# Fitting a nanobody to a ketosteroid isomerase-related protein

The surface this nanobody covers combines an exposed loop and strand, a helix rich in charged residues, and a neighbouring hydrophobic patch. It belongs to a ketosteroid isomerase-related protein from Actinomycetes, shown here in what may be a single domain.

Target sequence: MTERDHGVAGPREIVERLRRGLLGEAGAVEFTEDAVYETPFALPGMARRFTGRAAIQRHLADRAAEGMRAALDIREAVATIYDTTDPEVVAFEFDLSGVRSENAAALAGTPFRFTSSIGVLRARDGQIAHWRDFPNFLGGAEAAGALPRLAALLGGQTMP

Starting nanobody: QVQLVESGGGLVQPGGSLRLSCAASGISISSAPVGWYRQAPGKQRELVARSAFDDPAEYADSVKGRFTISRDNDKSTVYLQMNSLKPEDTAVYYCNINRVGYFDFETLDSWGQGTQVTVSS

Modelled complex:
């Protein structure tokens, strides 16, 4: 028996807190001071690695502000969590569903559902020590009606 | 409103060093890819160095081992340390921030006005 039974969150509970955060609920998720956050499938022009609590929190806050401008009104979030042989580590999937918002123009008011990401997360002392996040950019773009914008992005940026 | 202001250019002898700075305002550089480009008279603008946060920096072959890109997120400043300068490094150097939104794919492509670097004896 370890002292962790006195309120130290394991990786499963941390993923549950992340899930509630996708629905806008208050749930503190803390990173260790030296944490690493990675997005290995990030598109060209996106950063793929952040080191340290402050850099990670700033990046995630920027993403949340972008999400507020997304065409998706998320009403349900489901976490599927896979234990590993390392008790500090879980893999997981998030599935999102809801209704397309007014920002989806002609698609407004229609339902959506997609797997938004897969992740592998290591917890330490009730905090995130390492998170490899694999966002489903194609599924998200399709759900939000943003495939044309994504296609234009992948076609490249000309010199100014 | 995003603004980028380069500084640190000037006249330097071959073999000398310069450190360029790019002060950014109106944007956080901690999560944005940043880069340095240069343009010599009569030539197209070319990539010199590019860095995303913690990704390995990319360098043009002609500057590898001599130039180093870095950043100070607290000061919202991007740097280019240029050592062992050669006459062919003579150009106007431009700072660039190119950020793509994760969910909306909105592209920010911002450039400074440039700073002149001249390498001559």
């Amino acid at each position: 028996m370890t002292e962790r039974d006195h309120g130290v969150a394991g990786p499963r509970e941390i993923v549950e807190r992340l899930r509630r955060g996708l629905l806008g609920e208050a749930g503190a998720v803390e990173f260790t001071e030296d944490a690493v956050y990675e997005t290995p499938f990030a598109l060209p022009g996106m950063a793929r690695r952040f080191t340290g609590r402050a850099a990670i929190q700033r990046h995630l806050a920027d993403r949340a502000a972008e999400g507020m401008r997304a065409a998706l009104d998320i009403r349900e979030a489901v976490a599927t969590i896979y234990d590993t042989t390392d008790p500090e580590v879980v893999a997981f999937e998030f599935d999102l569903s809801g209704v397309r918002s007014e920002n989806a123009a002609a698609l407004a008011g229609t339902p959506f559902r997609f797997t938004s990401s897969i992740g592998v997360l290591r917890a330490r002392d009730g905090q995130i020590a390492h998170w490899r996040d694999f966002p489903n950019f194609l599924g998200g773009a399709e759900a939000a009606g943003a495939l044309p914008r994504l296609a234009a992005l992948l076609g490249g940026q000309t010199m100014p | 409103q995003v603004q980028l202001v380069e500084s640190g250019g000037g006249l330097v002898q071959p073999g000398g060093s310069l450190r360029l700075s790019c002060a950014a305002s109106g944007i956080s550089i901690s999560s944005a890819p940043v880069g340095w480009y240069r343009q010599a008279p009569g030539k197209q603008r070319e990539l010199v160095a590019r860095s995303a946060f913690d990704d390995p920096a990319e360098y043009a072959d002609s500057v590898k081992g001599r130039f180093t890109i870095s950043r100070d997120n607290d000061k919202s400043t991007v740097y280019l340390q240029m050592n062992s300068l050669k006459p062919e490094d003579t150009a106007v150097y431009y700072c660039n921030i190119n950020r793509v939104g994760y969910f909306d794919f909105e592209t920010l492509d911002s450039w400074g006005q440039g700073t002149q670097v001249t390498v001559s004896s």

All structures and binding effects described here are predicted by computer, and none has been measured. Each design makes two substitutions in the reference, the best nanobody so far, and they carry forward only if the design replaces it. CDR1, CDR2 and CDR3 are the nanobody's binding loops.

## 1. S31V and Y102V

In CDR1, S31 touches target F50. In CDR3, Y102 lies against target M46, H59, R63 and F137 and hydrogen-bonds with A47 and E66. What happens when both become valine?

The pair is expected to hurt, and the nanobody can no longer be placed with confidence. Valine lacks tyrosine's reach and the hydroxyl of either residue, so either substitution could be responsible.

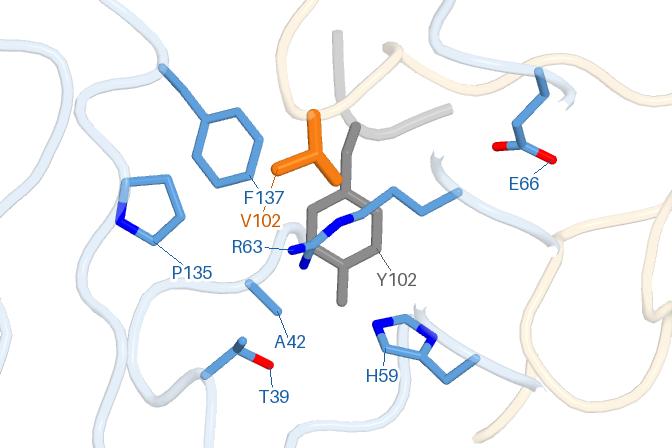
Y102V is shown near target H59, R63 and F137, with the old side chain gray, the new one orange and target residues blue. These views use one predicted model apiece and draw its polar contacts as dashes; the text follows the consensus of the predictions, so the two can differ.

## 2. G101R and F105L

Binder G101 grazes target M46 and E66, while binder F105 covers a patch including target L43, M46, F137 and L150. How does CDR3 fare with arginine and leucine instead?

This design scores above the start and becomes the reference. R101 rests on target E66 and A70, and L105 on target L43, R149 and L150. Binder R99 gains a salt bridge to target E66, and binder F103 reaches target F114 and F137, although binder Y102 loses some contacts. The benefit may come from the whole loop resettling.

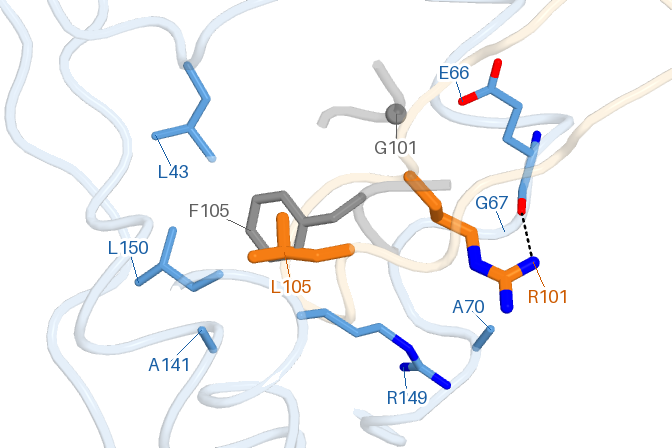
G101R and F105L appear with target L43, E66, A70, R149 and L150.

## 3. S28Y and Y102T

Binder S28 touches target R58 and hydrogen-bonds to D62, while binder Y102 now meets target M46, R63, P135 and F137. What comes of adding a ring in CDR1 and removing one in CDR3?

The nanobody is predicted to bind more weakly. Y28 touches the same partners without the hydrogen bond, and T102 hardly reaches target R63 and F137. As in design 1, a short residue at 102 may leave space unfilled.

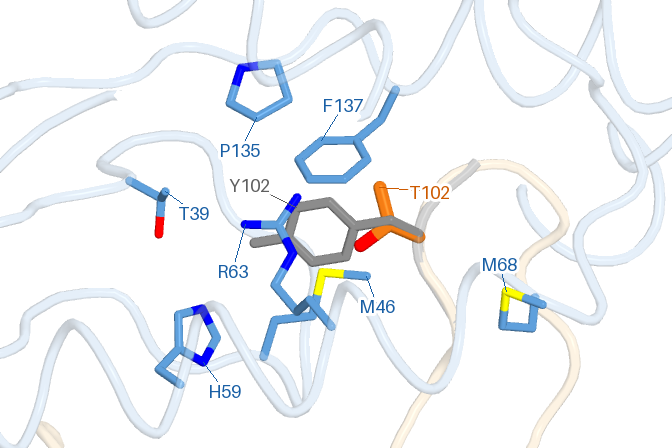
Y102T is drawn among target M46, R63, P135 and F137.

## 4. S30I and F53G

S30 in CDR1 leans on target R58, and F53 in CDR2 only brushes target A47. Does it matter if the first grows and the second loses its side chain?

It is expected to help greatly, and this design becomes the reference. I30 still leans on target R58, while G53 skims target A47, R49 and F50. The contacts do not explain so large a gain, though glycine might let CDR2 settle more easily.

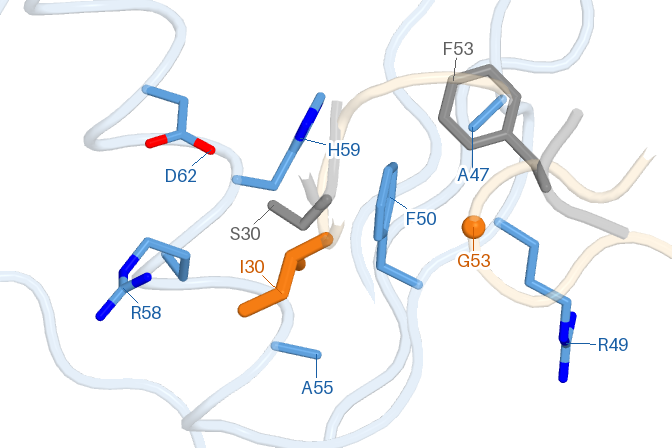
S30I and F53G are shown beside target A47, R49, F50 and R58.

## 5. P33S and V100I

Binder P33 and V100 both sit on target G45 and M46, with V100 also reaching target L153. What do serine and isoleucine do here?

The result is predicted to bind more tightly and takes over as the reference. S33 has little contact, but I100 spans target G45, M46 and L153. Binder I30 and L105 also pick up target A55 and L153, respectively. Fuller hydrophobic packing is a plausible reason.

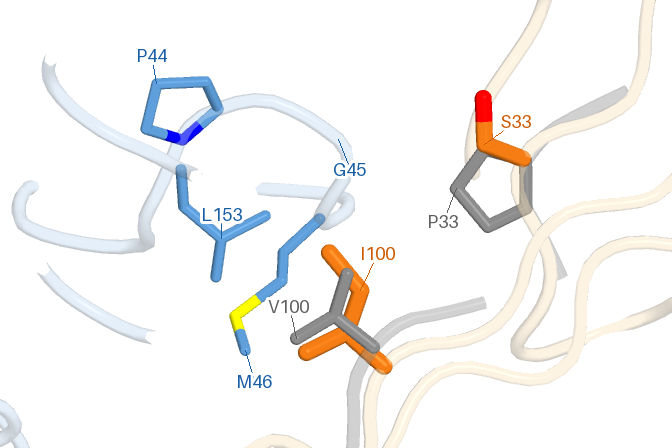
P33S and V100I appear beside target G45, M46 and L153.

## 6. D54S and A57P

In CDR2, D54 pairs backbone to backbone with target R49, touches F50 and hydrogen-bonds to T51. Binder A57 has no lasting contact. How does the loop respond to serine and proline?

The design scores level with the reference, which stays. S54 makes equivalent hydrogen bonds and P57 remains off the target, suggesting that position 54 does not need a negative charge.

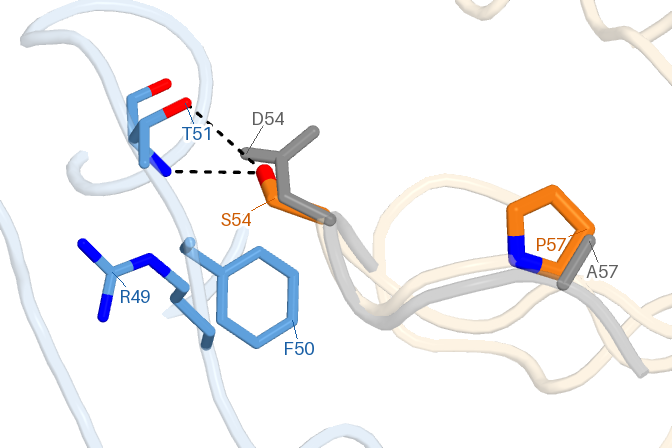
D54S and A57P are drawn with target R49, F50 and T51.

## 7. V34M and F103Y

Binder V34 has no regular partner on the target, whereas binder F103 nestles among target F114, S116, P135, F137 and G140. What follows from methionine at one and an added hydroxyl at the other?

Predicted binding is about the same, so neither is kept. Y103 hydrogen-bonds to the backbone of target S116, binder R99 gains a salt bridge to target D62, and M34 stays out of contact. The new polar bonds may only repay the cost of shedding water.

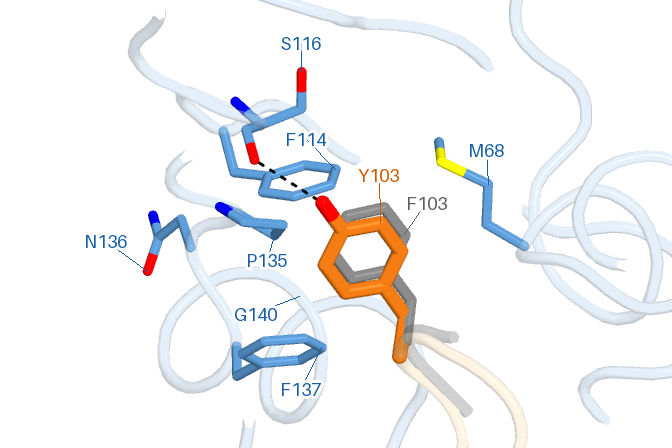
F103Y is shown among target F114, S116, P135 and F137.

## 8. N98Y and F103Y

N98 in CDR3 makes no stable target contact, and binder F103 occupies the patch around target F114 and F137. What if both become tyrosine?

The pair is expected to be neutral, and the reference stands. Y98 reaches target G45, and Y103 again bonds to target S116. An extra contact need not bring a net gain.

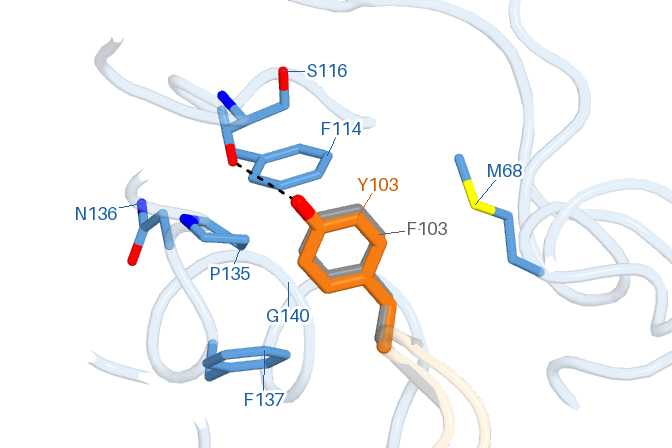
F103Y appears with target F114, S116, F137 and G140.

## 9. D54S and F103Y

Binder D54 holds the target strand from R49 to T51, and binder F103 lies by target F114, P135 and F137. How do these two familiar substitutions behave together?

They score alongside the reference and are set aside. S54 preserves the strand bonds, while Y103 bonds to target S116 but leaves P135 and F137. Both positions seem to tolerate these modest changes.

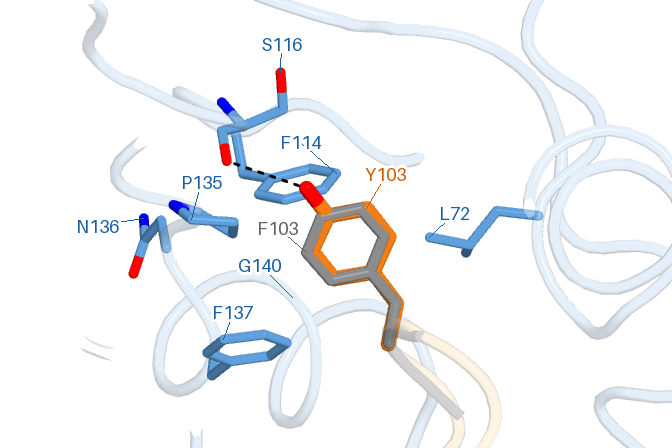
F103Y is drawn near target F114, S116 and G140.

## 10. G53I and R101N

Binder G53 skims target A47, R49 and F50, and binder R101 lies along target E66 and M68. What is the effect of isoleucine and asparagine?

This design scores far below the reference. I53 touches target F50, and N101 retains only target E66. Binder Y102 and F103 lose target P135 and F114, respectively. Bulk at 53 and a shorter, uncharged residue at 101 could each disturb the fit.

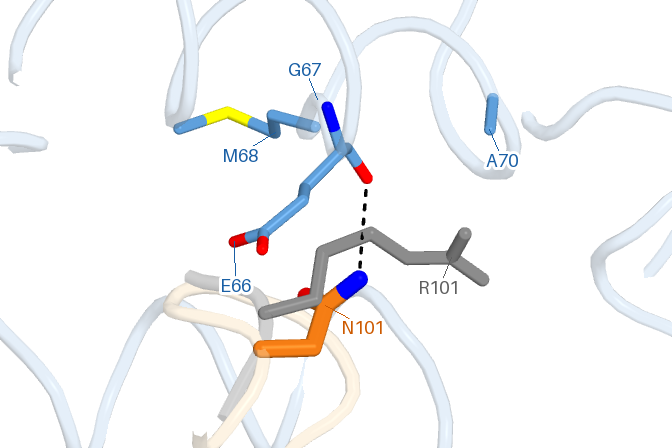
R101N is shown beside target E66, G67 and M68.

## 11. D104M and E106Q

Binder D104 hydrogen-bonds through its backbone to target R149, which binder E106 just grazes. Does removing both negative charges make a difference?

Little change is predicted, and the reference remains. M104 keeps the bond and adds target A70 and A71, while Q106 rests on target R149. A backbone bond can survive a side-chain swap, which may explain the tolerance.

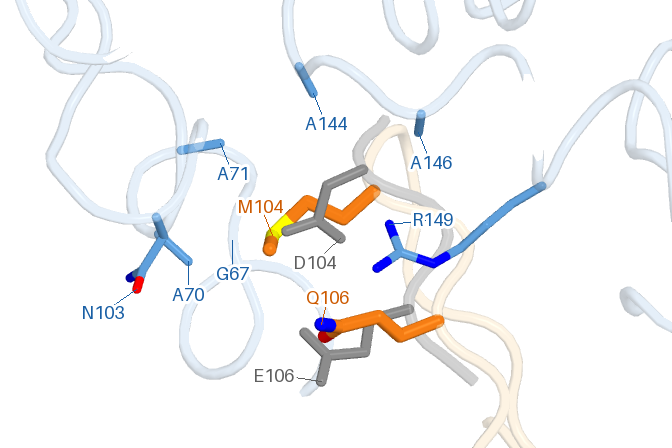
D104M and E106Q appear with target A70, A71 and R149.

## 12. S33N and E106R

Binder S33 and E106 have only glancing contact with target G45 and R149, respectively. What do asparagine and arginine bring?

The design roughly ties with the reference and is not adopted. N33 hydrogen-bonds to the backbone of target G45, and R106 lies against the like-charged target R149. These effects may cancel, or both may be small.

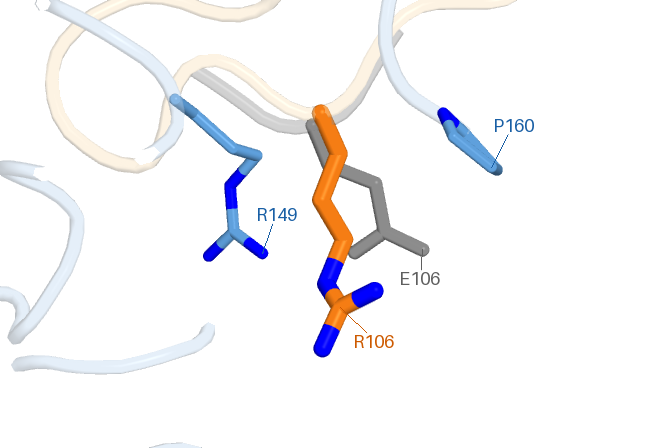
E106R is drawn near target R149 and P160.

## 13. I100W and F103D

Binder I100 covers target G45, M46 and L153, and binder F103 sits by target F114, P135 and F137. How do a large ring and an acid fare in their places?

Weaker binding is predicted. W100 loses target L153, and D103 has only faint contacts, away from target F114 and F137. A carboxylate probably suits this nonpolar patch poorly, though tryptophan may share the blame.

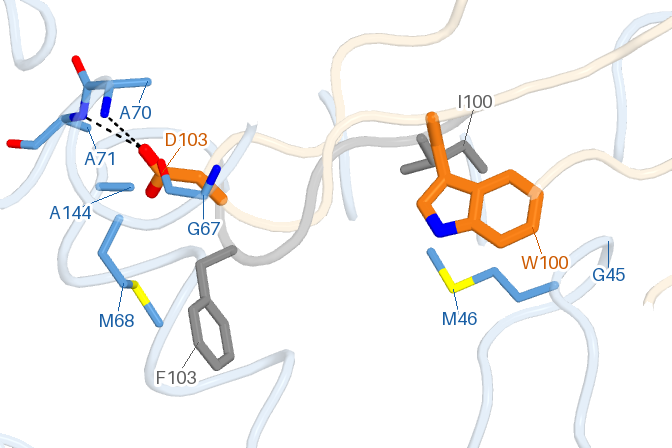
I100W and F103D are shown with target G45, M46, G67, A70 and A144.

## 14. A52W and R101Y

A52 in CDR2 touches target A47, and R101 in CDR3 touches target E66 and M68. What happens when both turn aromatic?

The substitutions are expected to hurt, even though W52 adds target M46 and Y101 trades target M68 for a hydrogen bond to R69. The contacts give no clear reason, but losing a positive charge beside target E66 might contribute.

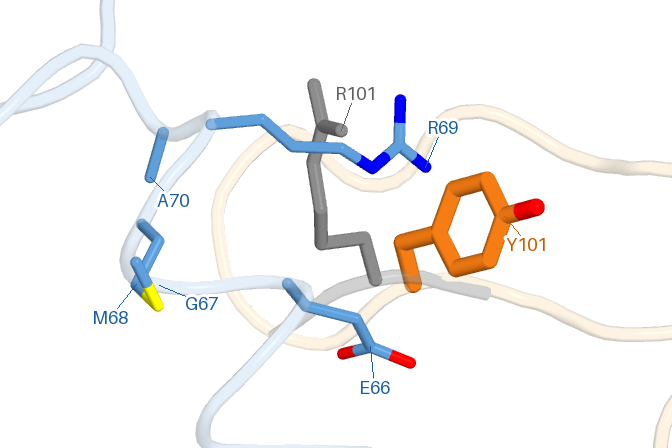
R101Y appears beside target E66, M68 and R69.

## 15. S31I and A52P

Binder S31 now hydrogen-bonds to target H59 and D62, while binder A52 rests on target A47. Where do isoleucine and proline leave the design?

It scores far below the reference, with no reliable bound arrangement. Isoleucine cannot make serine's side-chain hydrogen bonds, and proline may distort CDR2, so either could be the cause.

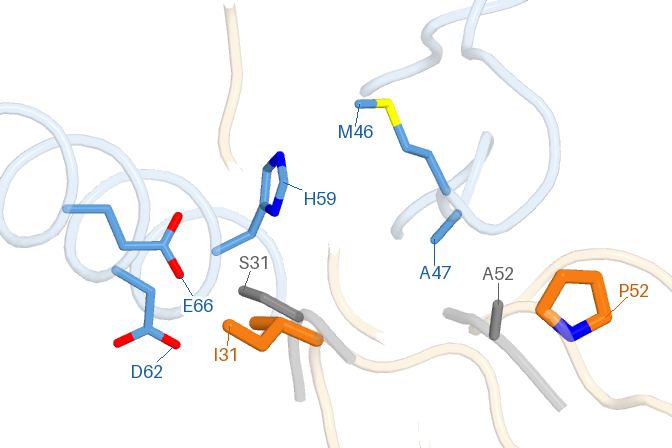
S31I and A52P are drawn with target A47, H59 and D62.

## 16. D54P and R99G

Binder D54 bonds to target R49 and T51, and binder R99 forms a salt bridge with target E66. What do proline and glycine do at these sites?

The nanobody is predicted to bind much more weakly, and its placement becomes uncertain. Proline lacks a backbone NH for strand pairing and glycine cannot form the salt bridge, so two anchors may be lost together.

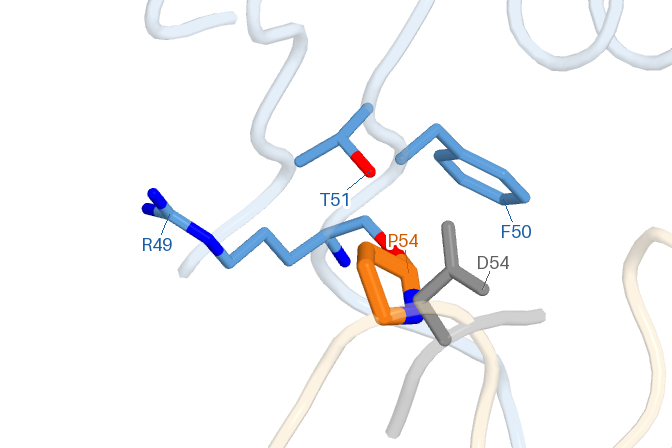
D54P is shown against target R49, F50 and T51.

## The best design and what the target wants

Design 5 is the best overall. Carrying S30I, P33S, F53G, V100I, G101R and F105L, it scores far above the start and has a confidently modelled interface.

Its sequence: QVQLVESGGGLVQPGGSLRLSCAASGISIISASVGWYRQAPGKQRELVARSAGDDPAEYADSVKGRFTISRDNDKSTVYLQMNSLKPEDTAVYYCNINRIRYFDLETLDSWGQGTQVTVSS

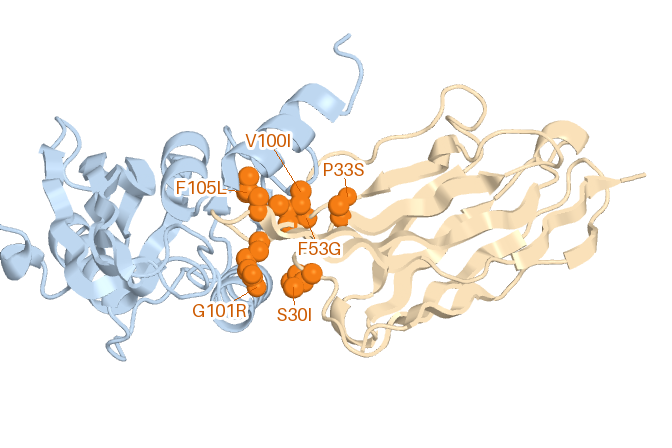
The whole complex shows the target in pale blue and the binder in pale orange, with side chains that differ from the start as orange spheres.

Because the substitutions come in pairs, preferences at single positions are inferences. In CDR3, the predictions favor aromatic residues at 102 and 103 around target P135 and F137, and aliphatic ones at 100 and 105 against target L43, M46, L150 and L153. They also favor arginines at 99 and 101 beside target E66.

In CDR1, they favor serines at 28 and 31 bonding to target D62, with isoleucine at 30 against the same helix. In CDR2, they favor small residues at 52 and 53, and aspartate or serine at 54 to pair with the target strand. Binder positions 34, 57, 98, 104 and 106 appear tolerant.

The changes that accompany weaker predicted binding, and are best avoided, are short side chains at 102, an acid at 103, branched hydrophobic residues at 31, bulk at 28, 52 or 53, tryptophan at 100, proline at 52 or 54, and the loss of either CDR3 arginine.